Q: The target is 2-C-methyl-D-erythritol 4-phosphate cytidylyltransferase from Chlamydiia.

Target sequence: MKIISLILLAGGKGTRMGSEIPKVFLSLKKRAIILHSFELFSSMKEIDEIVVVCPKSYHSYFPSGTRFANPGKERQDSVENGFKKTTGDIILIHDGARPFITKEDVLKLLHEGIPTGAATLGSPIKNTIKQVDQNSLVEKTLDRSLLYEMYTPQLLKRELLEKGLAAAKEQKLTDDVALAELIGHPVKIVTGSSHNIKITHPIDLKLAEIL

Starting minibinder: GSYARVRPPEKDGYEFFVYFEEDSVSFEIPGGERTFDKEREPDKIQALLDLLEELRDDFIITRVDQ

Backbone model:
């Protein structure tokens, strides 16, 4: 029986959102964005503990007894701070800015991802992608059947996250499972719904209200 | 089908797309996408169209028919 810990990231200030507070505390459908996913994970018996990485001034958004870690300078520092508060064998890392994650996709990630030790939700890209040189001239069209967009949650065995964070040192990688790539461990992509959108701009929030 | 490309006037690189197909309308943002079925979700499609109308005066909207 594996113990599963979730690290839920609030992220930084919502500067692109025109806000002095982290964007995930802005309202979506009458609740803070981050609470949509927090409540989903809290309702799942498969998730044994949740650590919310956010500033102390926002702890009151969450139920009494919620565990917290302080944010770091960069995303990876926040992941490390959250990780230090976890006890699970399997670590899930989720962006608080993705309010529409579903139980189905989380369960699929656990089922397909735990055996591999490192996995992430993602979906195939839809648009043609061109590789260009430094003069913006096309070098080649990439085979999009082999290209995926990455979502969260991302899944890492505790040992891989530990080793990856140690190996990275001062390097800041683009996502969480890249830590496993850094130490030579393969990463499985688990296809999830592209409706698991990330809110990064004020317009995204207006679109999210329609959902 | 056709699509609309929507950009704020600022040059921050943000843009999103709305795709108009025979049986559906969808939006695509950097963080994902959502497709609405015309038969099952006409109210959501209307809300999306209302949002585009709201943005028209302040945003750059380019329509492409294909």
């Amino acid at each position: 029986m594996k113990i599963i810990s979730l690290i839920l990231l609030a992220g930084g200030k919502g500067t692109r959102m025109g806000s002095e507070i982290p964007k995930v505390f802005l309202s979506l459908k009458k609740r803070a964005i981050i609470l949509h996913s927090f409540e989903l994970f809290s309702s799942m018996k498969e998730i044994d503990e949740i650590v919310v990485v956010c500033p102390k001034s926002y702890h009151s958004y969450f139920p009494s007894g919620t565990r917290f870690a302080n944010p770091g300078k960069e995303r990876q520092d926040s992941v490390e701070n959250g990780f230090k508060k976890t006890t699970g064998d399997i670590i899930l890392i989720h962006d608080g800015a993705r309010p529409f994650i579903t139980k189905e996709d989380v369960l699929k990630l656990l089922h397909e991802g735990i055996p591999t030790g490192a996995a992430t939700l993602g979906s195939p890209i839809k648009n043609t992608i061109k590789q260009v040189d430094q003069n913006s001239l096309v070098e080649k069209t990439l085979d999009r059947s082999l290209l995926y967009e990455m979502y969260t949650p991302q899944l890492l065995k505790r040992e891989l996250l530990e080793k990856g964070l140690a190996a990275a040192k001062e390097q800041k990688l683009t996502d969480d499972v890249a830590l496993a790539e850094l130490i030579g461990h393969p990463v499985k992509i688990v296809t999830g719904s592209s409706h698991n959108i990330k809110i990064t701009h004020p317009i995204d929030l207006k679109l999210a209200e329609i959902l | 089908g056709s699509y609309a490309r929507v950009r704020p006037p600022e040059k921050d690189g943000y843009e999103f797309f709305v795709y108009f197909e025979e049986d559906s309308v969808s939006f695509e943002i950097p963080g994902g996408e959502r497709t609405f079925d015309k038969e099952r979700e006409p109210d959501k499609i209307q809300a999306l169209l209302d949002l585009l109308e709201e943005l028209r005066d302040d945003f750059i909207i380019t329509r492409v028919d294909q």

A: All structures and binding outcomes here are computed predictions, not experimental measurements.

Q: The first trial is P30K, at a binder loop proline with no stable target contact. What happens?

A: The modelled interface deteriorates sharply. Lys30 forms a salt bridge with target Glu149, but the binder shifts and its Tyr14 loses contact with target His201, Ile203 and Asp204. That loss probably outweighs the new charge pair.

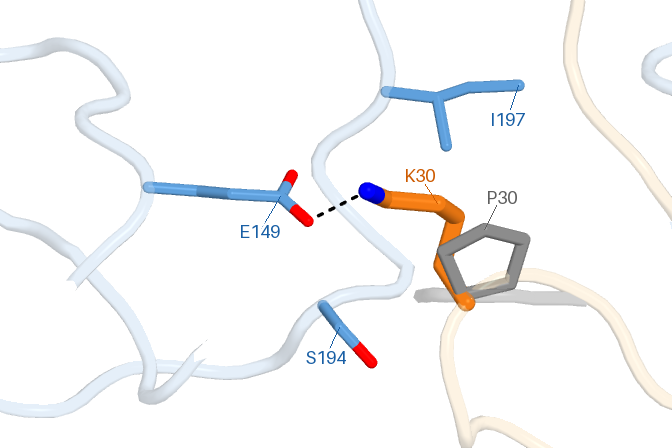
P30K with target Glu149, Ser194 and Ile197, showing the old side chain in gray, the new in orange and target residues in blue. Throughout, dashed lines are the polar contacts of just the one model drawn; a bond that most other predictions lack is treated as absent in the text.

Q: What about I29L, P30D, E33A and F36Y together? Binder Ile29 rests against target Ile197 and Asp204, Glu33 bonds with target Lys126 and Ser194, and Phe36 covers target Ile210 and Leu211.

A: This design is far less likely to bind, by the model. No reliable pose emerges, so contacts cannot identify the cause.

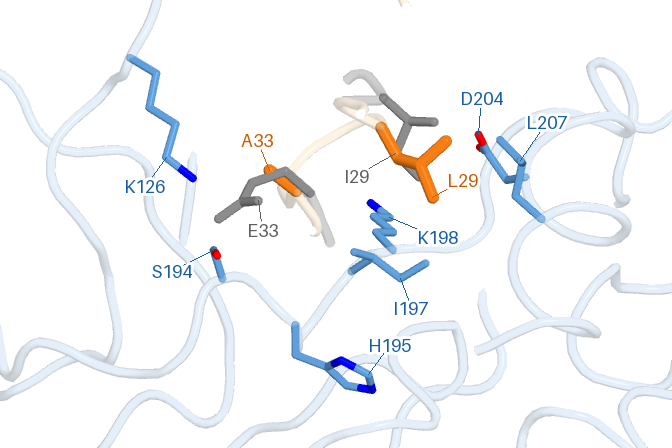
E33A and I29L with target Lys126, Ser194, Ile197 and Asp204.

Q: Ala47, on the binder's helix, touches target Ile210. What does A47Q do?

A: It is predicted to be harmless but brings no gain, so Ala47 stays. Glutamine keeps the same contact, suggesting there is room for a longer side chain.

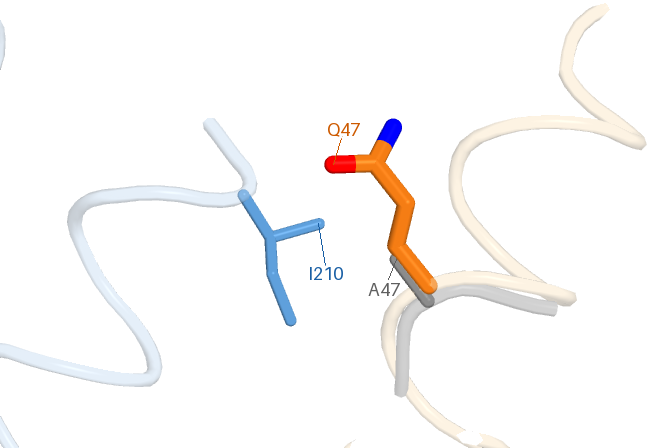
A47Q with target Ile210.

Q: And L51W? Leu51, on the same helix, lies against target Lys206 and Leu207.

A: It is expected to reduce affinity greatly, and the binder cannot be placed with confidence. Tryptophan is probably too bulky to fit against the target's helix here.

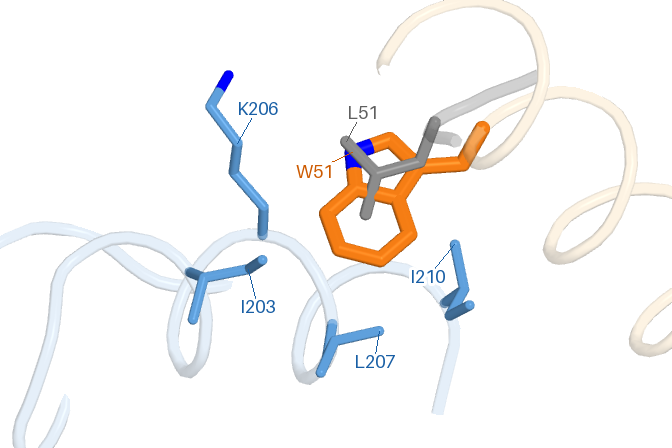
L51W with target Ile203, Lys206, Leu207 and Ile210.

Q: Next come D12W, G31F, K44R and E54L. Binder Asp12 grazes target His201, Gly31 shares a backbone hydrogen bond with target Lys198, Lys44 bonds to the backbone of target Ile210 and Leu211, and Glu54 forms a salt bridge with target Lys206.

A: The combination underperforms in silico. Trp12 and Phe31 gain packing, but the Lys198 bond and Lys206 salt bridge disappear, Arg44 sits near the like-charged target Lys29, and the pose moves. Added hydrophobic contact apparently fails to compensate, though no substitution is individually to blame on this evidence.

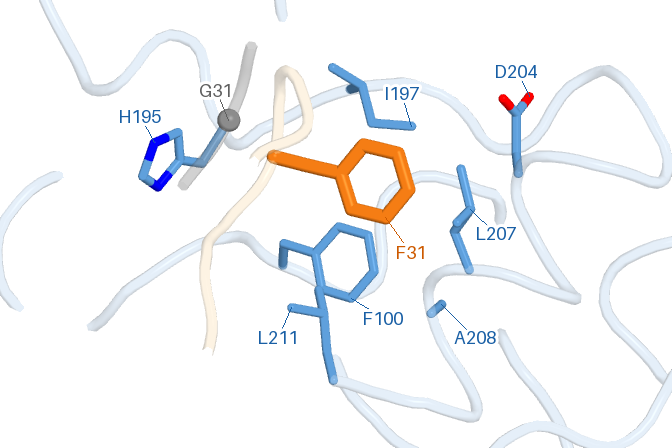
G31F with target Phe100, His195, Ile197 and Leu211.

Q: How does F36L fare, changing the binder strand residue that covers target Ile210 and Leu211?

A: The modelled interface is about as good as before, and Phe36 stays. Leucine only brushes Leu211, and binder Lys44 loses its bond to Ile210, so the ring's packing seems dispensable.

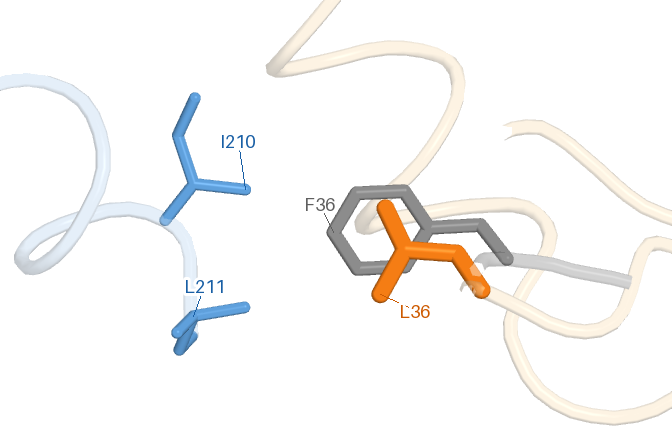
F36L with target Ile210 and Leu211.

Q: What about P30H, E33M, L55W and F59W? Binder Pro30 has no lasting partner, Glu33 holds target Lys126 and Ser194, and target Ile203 meets binder Phe59 and, faintly, Leu55.

A: Together they are predicted to be very harmful. With no trustworthy pose, the cause remains unclear.

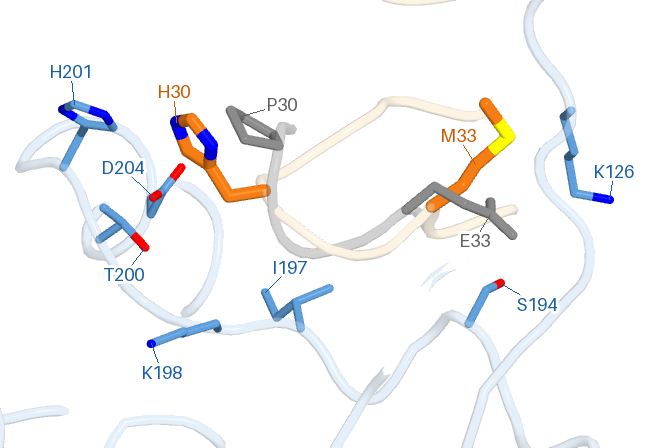
E33M and P30H with target Lys126, Ser194, Ile197 and Lys198.

Q: Another trial combines D12P, F27W, K44L and F59Y. Binder Asp12 skims target His201, Phe27 contacts target Leu207 and Leu211, Lys44 bonds to the target backbone, and Phe59 meets target Ile203.

A: The modelled interface deteriorates badly. Trp27 adds contact with target Ile197, but Leu44 cannot make lysine's hydrogen bonds, Tyr59 hardly reaches Ile203, and binder Gly31 loses target Lys198. Any of these losses could contribute.

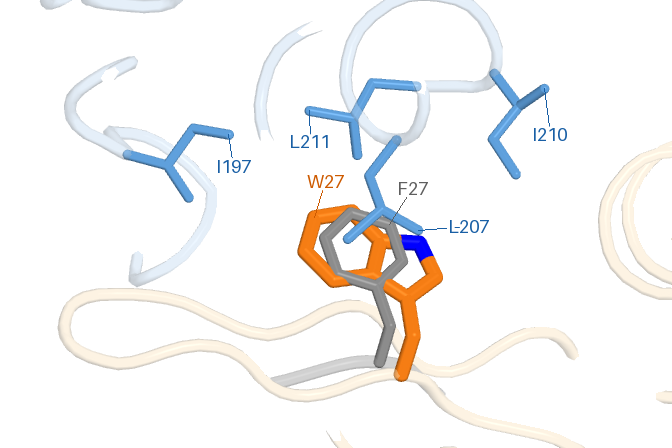
F27W with target Ile197, Leu207, Ile210 and Leu211.

Q: And F59W alone, in the binder loop that touches target Ile203?

A: It is expected to enhance affinity and enters the parent sequence. Trp59 keeps Ile203 and reaches target His201, while binder Leu51 also gains Ile203. The larger ring plausibly covers this patch more fully, and the earlier setback involving F59W likely depended on its companion substitutions.

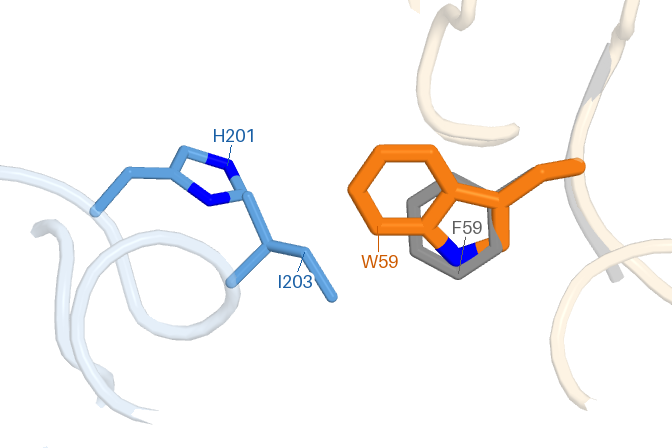
F59W with target His201 and Ile203.

Q: Arg34, on a binder strand, lies against target His195 and Leu211. What does R34W do?

A: The modelled interface improves, and Trp34 is carried forward. It retains both partners, hydrogen-bonds to His195 and reaches target Ile197. A broad ring probably suits this largely hydrophobic patch better than a charged group, even though binder Glu28 and Gly31 lose hydrogen bonds.

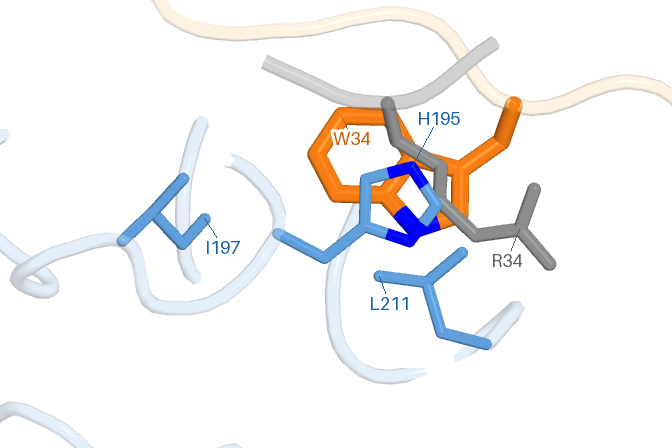
R34W with target His195, Ile197 and Leu211.

Q: What of Y14F, F16W, F27W and W34F? Binder Tyr14 touches target His201 and Ile203 and hydrogen-bonds to target Asp204. Binder Phe16 contacts target Ile203 and Leu207, while Phe27 and Trp34 sit as described.

A: This set strongly underperforms in silico. Phe14 has no stable contact, Trp16 loses target Leu207 and Trp27 loses target Leu211, although Phe34 stays packed. Removing the tyrosine hydroxyl may matter, but its effect is not isolated.

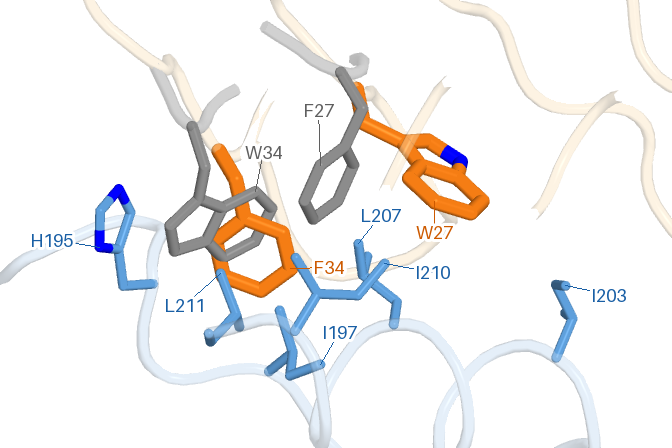
W34F and F27W with target His195, Ile197, Leu207 and Leu211.

Q: Now consider E15Q, E28Q, E33S and D37N. Binder Glu15 and Asp37 lack consistent target contacts, Glu28 grazes target Lys126, and Glu33 now bonds through its backbone to target His195.

A: The set is predicted to be helpful and joins the parent sequence. Ser33 hydrogen-bonds to target Lys126 and Ser194 and pairs backbones with Ser194 and His195. Binder Gly31 regains target Lys198 and adds Arg98, though Trp34 loses its His195 bond and Ile197 contact. Better backbone pairing or reduced negative charge could explain the gain, which belongs to the group.

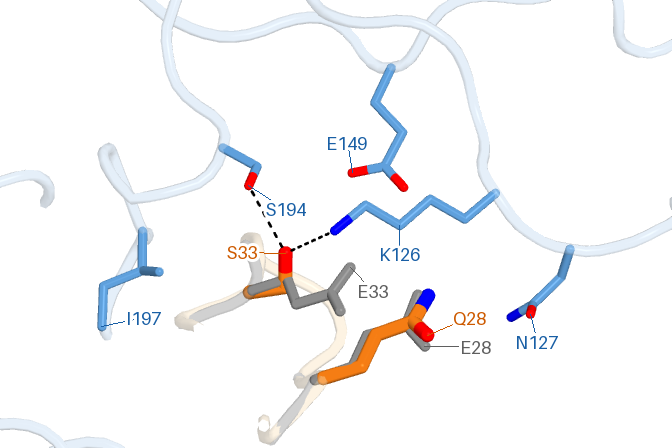
E33S and E28Q with target Lys126, Asn127, Glu149 and Ser194.

Q: How about Y14N, F27L, K44E and L55M? Binder Tyr14 bonds to target Asp204, Phe27 spans target Leu207 and Leu211, Lys44 touches target Ile210 and bonds to the Leu211 backbone, and Leu55 rests on target Ile203.

A: By the model, binding becomes much less likely. Asn14 holds only target His201, Leu27 loses Leu211, and Glu44 loses the backbone bond, while Met55 keeps Ile203. Smaller side chains and the charge reversal probably loosen the fit along the target's helix.

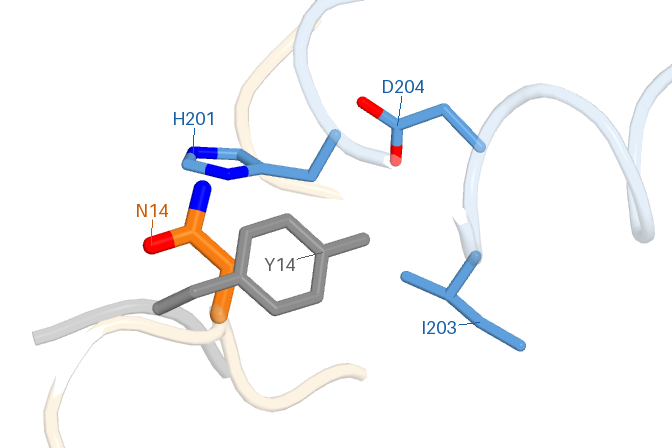
Y14N with target His201, Ile203 and Asp204.

Q: And Y14S, F16I, K44D and L55F? Binder Tyr14, Lys44 and Leu55 start with those same contacts, and Phe16 spans target Ile203 and Leu207.

A: These are expected to reduce affinity substantially. Ser14 scarcely reaches Ile203, Ile16 loses Leu207, and Asp44 lacks the backbone bond. The binder shifts and its Phe27 loses both target leucines, suggesting that some of the replaced residues hold it in position.

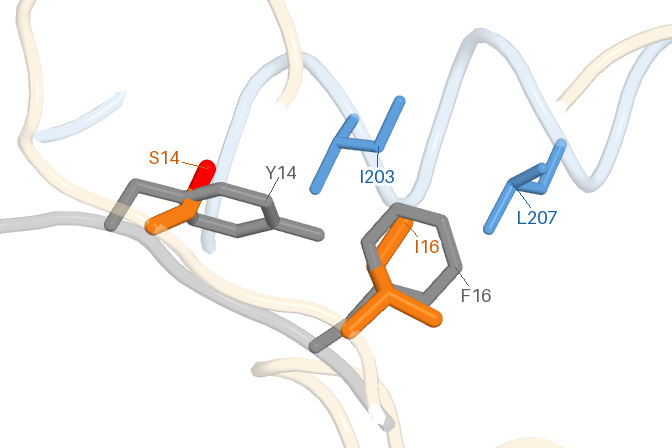
Y14S and F16I with target Ile203 and Leu207.

Q: Glu54, on the binder's helix, forms a salt bridge with target Lys206. What does E54Q do?

A: It performs about the same in silico, and Glu54 stays. Gln54 makes no lasting contact, so the salt bridge appears to contribute little.

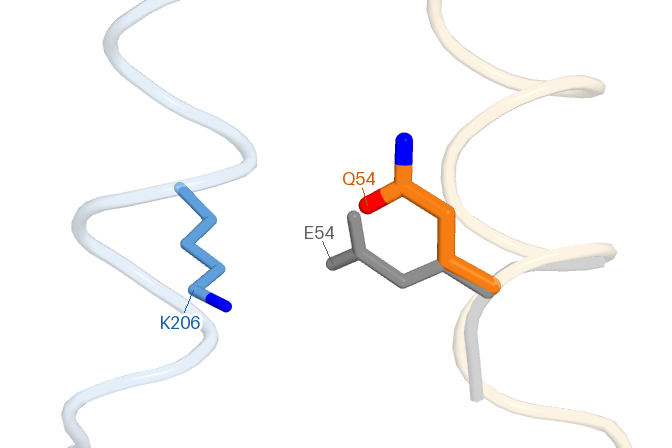
E54Q with target Lys206.

Q: Which design is best overall?

A: The one carrying F59W, R34W, E15Q, E28Q, E33S and D37N. It far outperforms the starting design in silico, with a confidently predicted interface.

Final sequence: GSYARVRPPEKDGYQFFVYFEEDSVSFQIPGGSWTFNKEREPDKIQALLDLLEELRDDWIITRVDQ

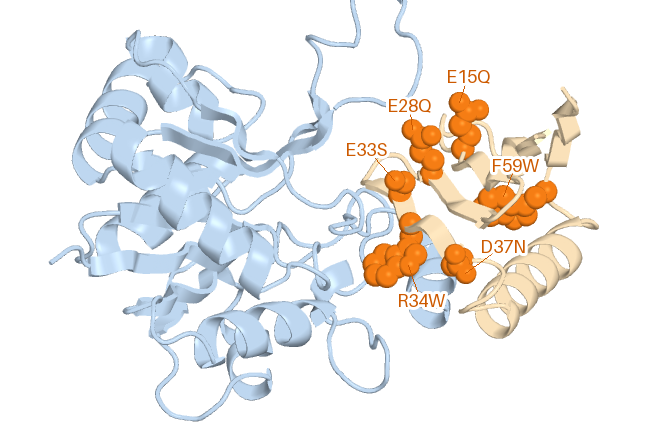
The final complex, with the target pale blue, the binder pale orange and side chains that differ from the start as orange spheres.

Q: What does this target want from a binder?

A: The predictions favor hydrophobic cover over target Ile203, Leu207, Ile210 and Leu211, supplied by binder residues including Phe16, Phe27, Leu51 and Leu55. Tryptophan is favored at binder positions 34 and 59, where it meets both a target histidine and hydrophobic side chains.

They also favor hydrogen bonds around that core: binder Tyr14 to target Asp204, Lys44 to the target Leu211 backbone, and small Gly31 and Ser33 pairing with the target's Ser194 to Lys198 loop. Evidence for these comes only from combined changes. Binder positions 36, 47 and 54 tolerate leucine, glutamine and glutamine, respectively.

The predictions disfavor tryptophan at binder position 51, lysine in place of Pro30, and combinations that replace Tyr14, Phe16, Phe27 or Lys44.